The target is the small ribosomal subunit protein eS24 from Nanoarchaeota.

Target sequence: MDIKILERRENKLLNREEVYAIADHRGEPTPKREDIKKKVAAMIGKSEDLIVVLKIISSYGLQRSKVILHVYNSKEDMMKVEPKYILKRNKIIQ

Starting nanobody binder, numbered sequentially along the chain: QVQLVETGGGLVQPGGSLRLSCTASGFTSTYFSITWYRQAPGKQRELVAVIQLSTGIKNYTDSVRGRFTISRDNTKNMVYLQMNSLKPEDTAVYYCNVGYSSSWGQGTQVTVSS

Computed backbone of the complex, before any changes:
Amino acid sequence: MDIKILERRENKLLNREEVYAIADHRGEPTPKREDIKKKVAAMIGKSEDLIVVLKIISSYGLQRSKVILHVYNSKEDMMKVEPKYILKRNKIIQ
Amino acid sequence: QVQLVETGGGLVQPGGSLRLSCTASGFTSTYFSITWYRQAPGKQRELVAVIQLSTGIKNYTDSVRGRFTISRDNTKNMVYLQMNSLKPEDTAVYYCNVGYSSSWGQGTQVTVSS
């Protein structure tokens, strides 16, 4: 799986960076959130614990997925704005 | 892809009010936030207000806090920016964006002048 970051936009009103990426997974199933989070963390130099995969939008015929992520500077900032179901889906909380 | 249309701008006197609307074709309920930006002549585009759709969390840049209100009409899939007590320094082109779209609309001009 290859990830290309298309855009990074700071949203100071929510204290996060909003990241838009393409995951190219030709010959593979749609990537799991954990796999995307690990690769993006390595690419941008942030801890996985500060990254939330918000949505994966797949284009089945193209073997590509658009990925929307939020990147925080602290767990405190994340906990203030991310809904619990997103935090659970990203295994940030139980 | 998302197409954004901003409406509701105009010419008003200081102290006046306007309501801007943001309509997104191709927008789905899974978009996470809508942010209003503005750009005055010769200045960089700046954040004005945000609404996080999933939580209802709202925030504002300091210069508009208490004067502007962002809101959503869930039945019409529209987001509004109610602008009260307008000042000449609020003069700008106003844009909305869905937080992950690299596309910008044409914006709507707001002019506050005597």

All structures and binding outcomes here come from computer prediction, and none has been measured in an experiment.

What happens when the binder takes Q52L in CDR2 and Y100Q in CDR3?

Prediction: The swaps are predicted to weaken binding greatly, so the starting design remains the running best. Q52 hydrogen-bonds to the target's R16 and V81 backbone, whereas leucine can only rest against L14 and V81. Y100 lies against target Y20 and I68, but glutamine meets L54 instead. The whole binder shifts, and its T35 loses a hydrogen bond to target N11.

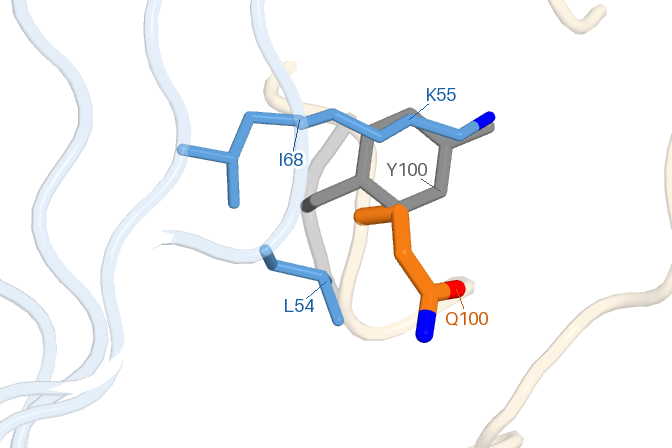
Y100Q near target L54, K55 and I68, with the old binder laid onto the new pose; old side chains are gray, new ones orange and target residues blue. Each close-up shows one of several predicted models, with close polar atoms joined by dashes; the text follows the consensus of the predictions, so the two can differ.

How does the binder fare with I57T in CDR2 and S102Y in CDR3?

Prediction: This mutant is a much poorer predicted binder. I57 makes hydrophobic contact with target V81, while the smaller threonine only grazes K80. Tyrosine at 102 settles against target E7 and Y20, but binder Q52 loses its bond to target R16. The CDR3 gain apparently fails to offset the losses in CDR2.

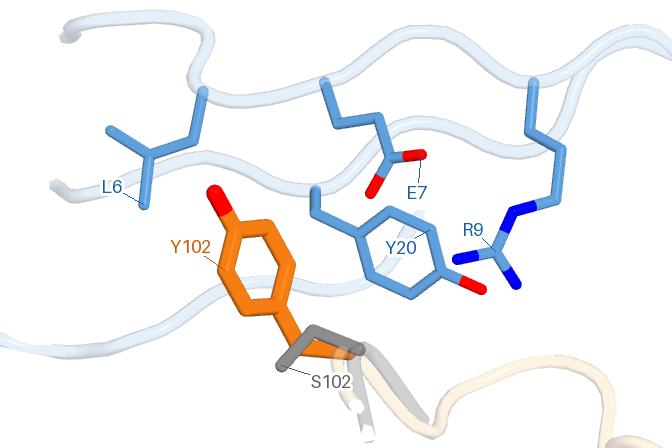
S102Y near target E7, R9 and Y20, with the old binder laid onto the new pose.

What do F32K in CDR1 and Y100W in CDR3 do to the binder?

Prediction: Predicted binding is far weaker. Like F32, the lysine touches target L54, and it adds a hydrogen bond to Y85. Tryptophan keeps Y100's contact with target I68 but loses Y20, and the bond from binder T35 to target N11 disappears. A larger ring need not cover more of the target.

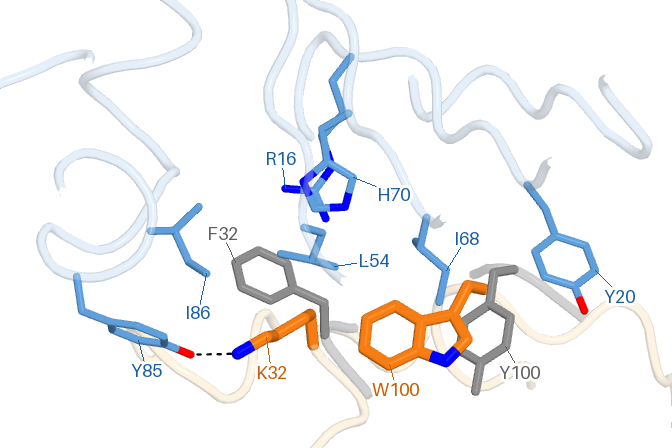
Y100W and F32K among target Y20, L54, I68 and Y85.

What if the binder carries N59W in CDR2 and G99L in CDR3?

Prediction: The pair is predicted to weaken binding severely. N59 hydrogen-bonds to the backbone of target L13, and G99 sits at the edge of R9 and E18. Both replacements add bulk that may not fit, but the mutant's placement is too uncertain to read its contacts.

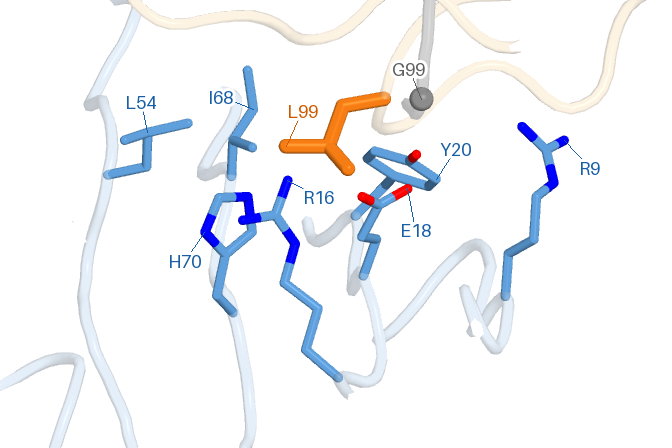
G99L near target R9, R16 and E18, with the mutant laid onto the earlier pose.

How does the binder respond to T55Y in CDR2 with Y100F in CDR3?

Prediction: It becomes a far poorer predicted binder. Tyrosine at 55 keeps threonine's contact with target P83, reaches V81 and hydrogen-bonds to the E82 backbone. Phenylalanine at 100 lacks only a hydroxyl, yet trades target Y20 for L54, and binder T35 again loses target N11. These losses may outweigh the extra CDR2 contact.

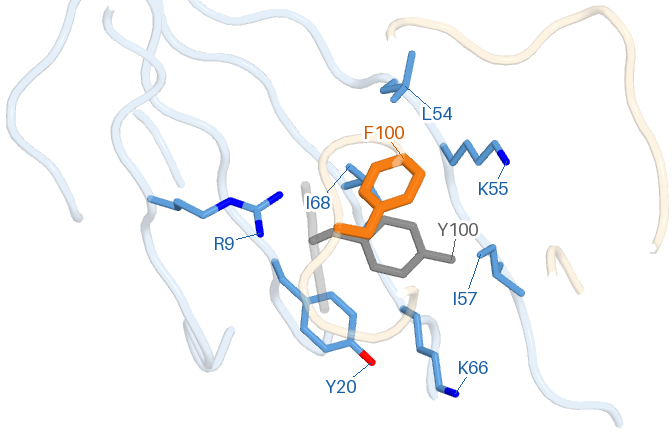
Y100F near target Y20, L54 and I68.

What comes of placing serines in the binder through N59S in CDR2 and G99S in CDR3?

Prediction: Predicted binding is about the same, and the starting design stays the running best. S59 preserves asparagine's contact and backbone hydrogen bond with target L13, while S99 rests against target E18. Together with the N59W and G99L result, this suggests that these sites accept small side chains more readily than bulky ones.

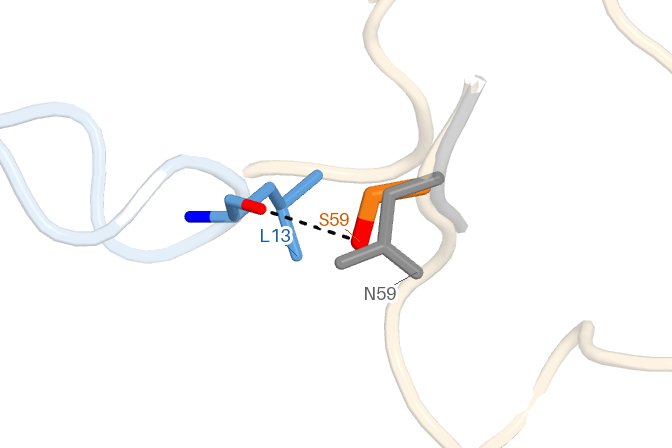
N59S beside target L13.

What happens when the binder pairs Q52L in CDR2 with Y100R in CDR3?

Prediction: The swaps are predicted to weaken binding sharply. Leucine cannot make glutamine's hydrogen bonds to target R16 and V81, and a flexible, charged arginine replaces the ring that lay against target Y20 and I68. No reliable binding arrangement emerges, so the new contacts are unknown.

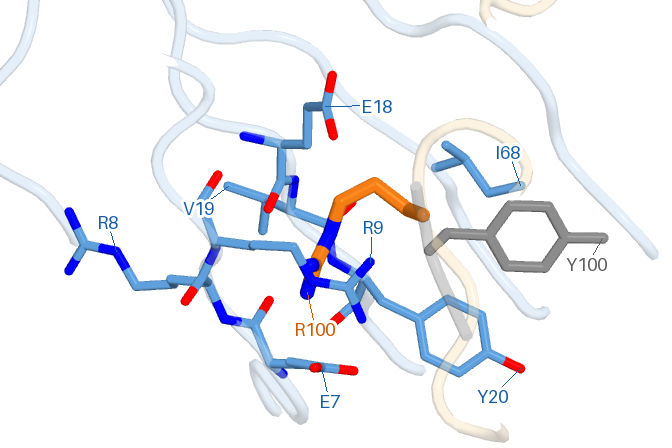
Y100R near target E7, E18, Y20 and I68.

How do S33E in CDR1 and S102P in CDR3 affect the binder?

Prediction: The mutant is a poorer predicted binder. S33 only brushes the target, whereas glutamate touches L14 and forms a salt bridge with R16. It also approaches the like charge of target E18, which may cancel that benefit. Proline, like serine, makes little contact at 102, and binder T35 and Q52 lose their bonds to target N11 and R16.

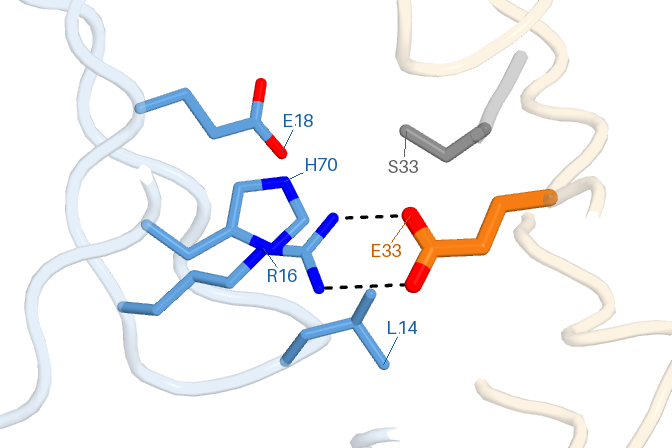
S33E among target L14, R16, E18 and H70.

What follows from T30D and F32Y, both in the binder's CDR1?

Prediction: They are predicted to strengthen binding, and both are carried into a new running best. Neither threonine nor aspartate at 30 touches the target steadily. Y32 gives up phenylalanine's contact with target L54 and only skims I68. These contacts do not explain the gain.

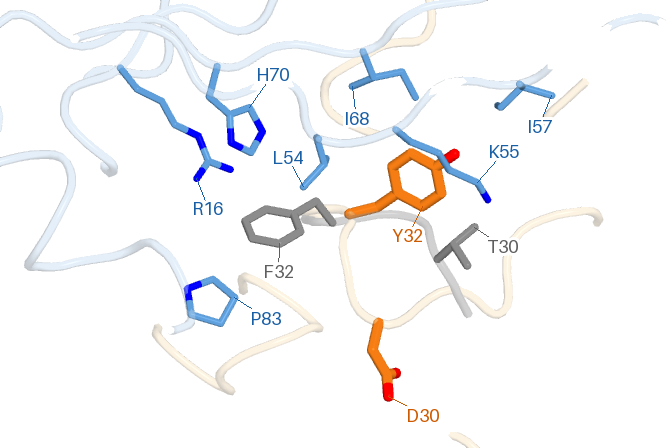
F32Y and T30D near target L54, K55, I68 and H70.

What do Y31W in CDR1 and I57M in CDR2 do to this binder?

Prediction: Predicted binding falls far below that of the running best. Y31 lies against target L54 and K55 and hydrogen-bonds to K55, but tryptophan moves to P83 and I86. Methionine at 57 leaves target V81 for L14. Binder S33 switches its bond from target E18 to R16, which binder Q52 releases. Both replacements thus abandon existing contacts, a possible cause of the decline.

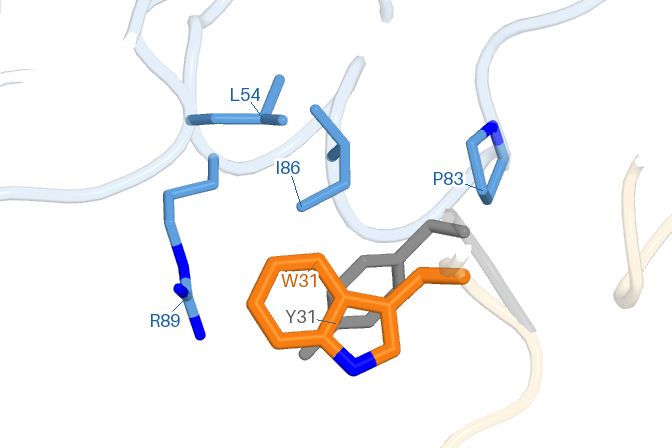
Y31W near target L54, P83 and I86, with the old binder laid onto the new pose.

How does the binder fare with I57Y and K58T, neighbors in CDR2?

Prediction: This is a better predicted binder and becomes the running best, keeping both swaps. Where isoleucine touched target V81, tyrosine spans L14, K80 and V81. Position 58 has no steady contact before or after. Binder Q52 loses its bonds to target R16 and V81, so the ring's broader hydrophobic coverage is a plausible source of the gain, though K58T may contribute.

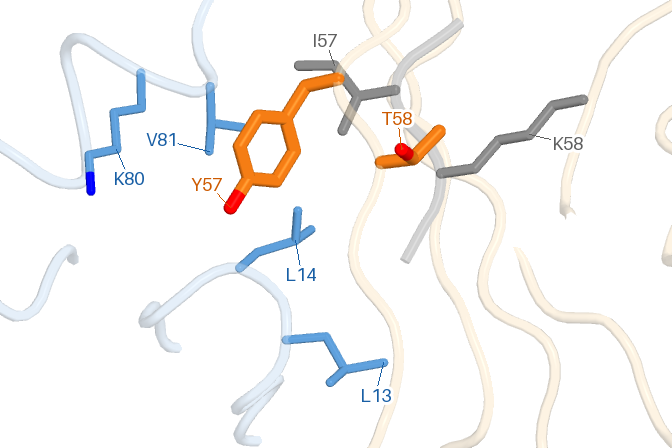
I57Y and K58T near target L13, L14, K80 and V81.

What if the binder's CDR2 now takes Q52D and T55S?

Prediction: The pair is predicted to strengthen binding, and both swaps join the running best. Q52 had been resting on target P83, whereas aspartate forms a salt bridge with R16 and touches V81, despite the like charge of E82 nearby. S55 keeps threonine's contact with target P83 and adds a hydrogen bond to the V81 backbone. In CDR1, binder S29 gains a backbone bond to target K55, and binder Y32 meets target I68 and H70. The short polar side chains seem to suit this surface, although their contributions cannot be separated.

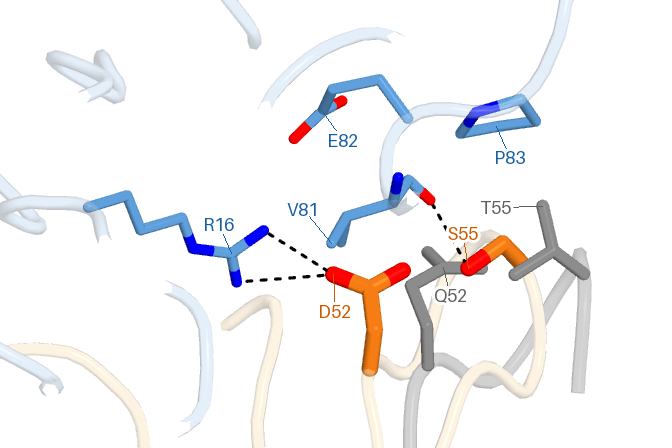
Q52D and T55S beside target R16, V81, E82 and P83.

How does the binder respond to S54E in CDR2 and Y100F in CDR3?

Prediction: It is a much poorer predicted binder than the running best. E54 retains serine's contact with target P83 and adds a hydrogen bond to Y85. Y100 by now covers target E7, E18, V19, Y20 and I68; phenylalanine loses I68, and binder S102 loses its bond to target E7. The hydroxyl may help seat CDR3, though the added negative charge could also be costly.

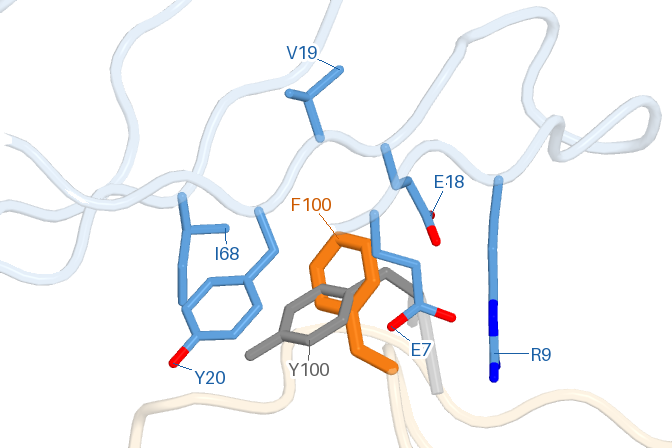
Y100F among target E7, E18, V19, Y20 and I68.

What comes of S54K in the binder's CDR2 with S101G in its CDR3?

Prediction: These swaps are predicted to weaken binding. Lysine touches target P83 just as serine does, with no salt bridge to show for its charge. The backbone bond at 101 moves from target R9 to E7, while binder Y100 loses target E18 and binder S102 loses its bond to E7. Glycine's flexibility may unsettle the loop.

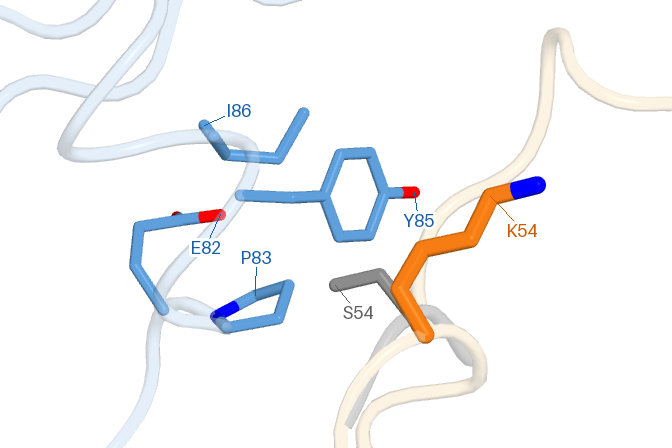
S54K near target E82, P83, Y85 and I86.

What happens when the binder takes D52Q in CDR2 and S102K in CDR3?

Prediction: Predicted binding drops steeply. Glutamine still touches target V81, but a neutral hydrogen bond replaces the salt bridge to R16. K102 bonds to target E7 through its backbone and gains no salt bridge. Binder S29 loses target K55, and binder Y32 loses target L54 and H70. The result fits a useful charge at 52, without isolating it.

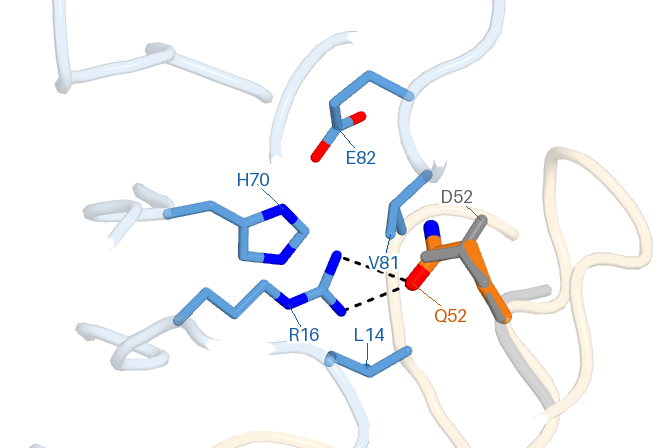
D52Q near target R16, V81 and E82.

How do Y57R and N59D, both in CDR2, affect the binder?

Prediction: The mutant is a far poorer predicted binder. Arginine keeps target V81 but loses the ring's contacts with L14 and K80, and brings positive charge close to K80. D59 loses the bond to target L13 and hardly reaches it. Unlike asparagine or serine, charged aspartate cannot donate a side-chain hydrogen bond, which may explain that loss.

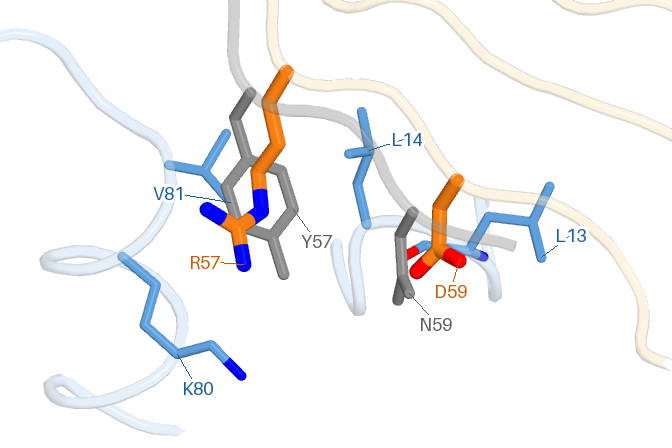
Y57R and N59D near target L13, L14, K80 and V81.

What if the binder carries Y57M in CDR2 and S102I in CDR3?

Prediction: The swaps are predicted to weaken binding greatly. Methionine retains only V81 of tyrosine's target partners, and isoleucine touches target E7 without serine's hydrogen bond. Binder S29 and Y32 also lose target K55 and H70, respectively. Hydrophobic character alone seems a poor substitute for a broad ring or a hydroxyl.

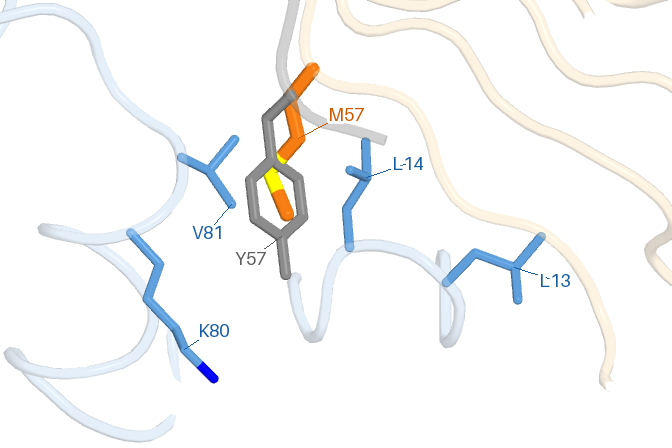
Y57M near target L13, L14, K80 and V81.

What do Y32N in CDR1 and Y100N in CDR3 do to the binder?

Prediction: Predicted binding is much weaker. N32 stays against target L54 and H70 and hydrogen-bonds to H70, but loses I68 and the backbone bond to R16. N100 keeps only Y20 of the target surface that tyrosine covered. A new salt bridge from binder D30 to target K66 apparently cannot make up for the missing rings.

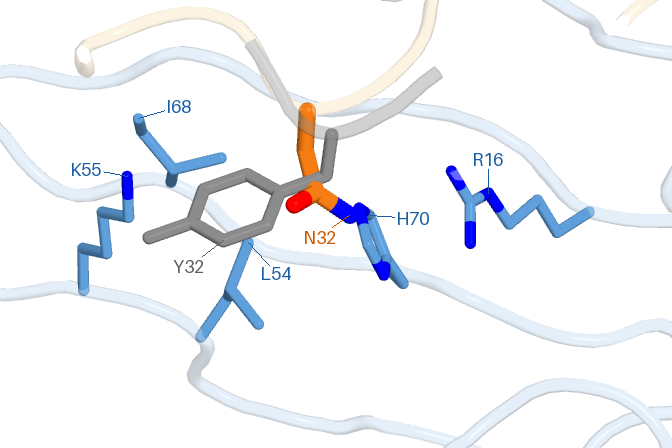
Y32N among target R16, L54, I68 and H70.

How does the binder fare with D52I in CDR2 and N97Q in CDR3?

Prediction: It is a far poorer predicted binder. Isoleucine touches target L14 but gives up V81 and the salt bridge to R16. Q97 hydrogen-bonds to target R9, which asparagine only grazed. The binder shifts, as it did with Q52L and Y100Q, suggesting that a polar residue at 52 helps hold it in place.

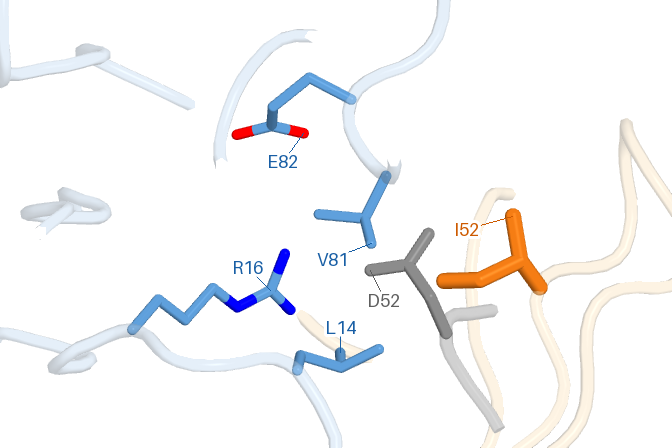
D52I near target L14, R16, V81 and E82.

The best design overall carries T30D, F32Y, Q52D, T55S, I57Y and K58T. It is a far better predicted binder than the start, and its interface is modelled with confidence.

Final sequence: QVQLVETGGGLVQPGGSLRLSCTASGFTSDYYSITWYRQAPGKQRELVAVIDLSSGYTNYTDSVRGRFTISRDNTKNMVYLQMNSLKPEDTAVYYCNVGYSSSWGQGTQVTVSS

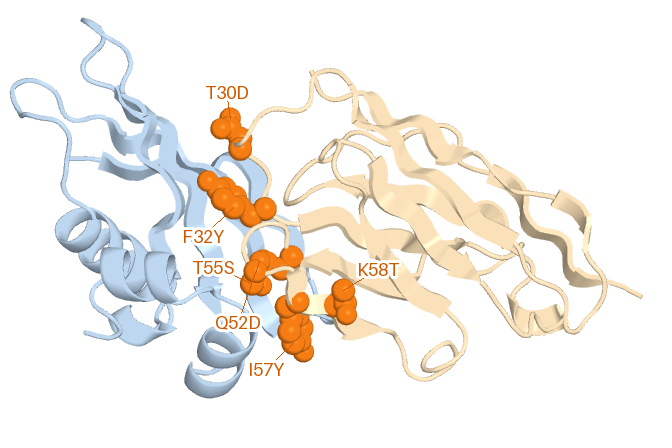
The final complex, with the target pale blue, the binder pale orange and the side chains that differ from the start as orange spheres.

For this target, the predictions favor tyrosines at binder positions 32, 57 and 100. Y32 covers target L54, I68 and H70, Y57 covers target L14, K80 and V81, and Y100 lies across target E7, E18, V19, Y20 and I68. Binder L47 and V50 add hydrophobic contact around target L13.

Around these, the favored side chains are short and polar. Binder D52 and D30 form salt bridges with target R16 and K55. Binder S55 bonds to the target's V81 backbone, and N59, or a serine there, to the L13 backbone. Binder S29, S33, T35 and S102 bond to target K55, E18, N11 and E7, respectively, while binder S54 rests on target P83 and the S101 backbone holds target R9.

The predictions argue against replacing binder Y100, even with phenylalanine, and against hydrophobic residues at 52, bulk at 59 and 99, and charge at 54. They also discourage like charges close together, as with binder E33 by target E18 or binder R57 by target K80, although D52 is tolerated near target E82. Since every mutant carries paired swaps, these preferences for individual positions remain inferences.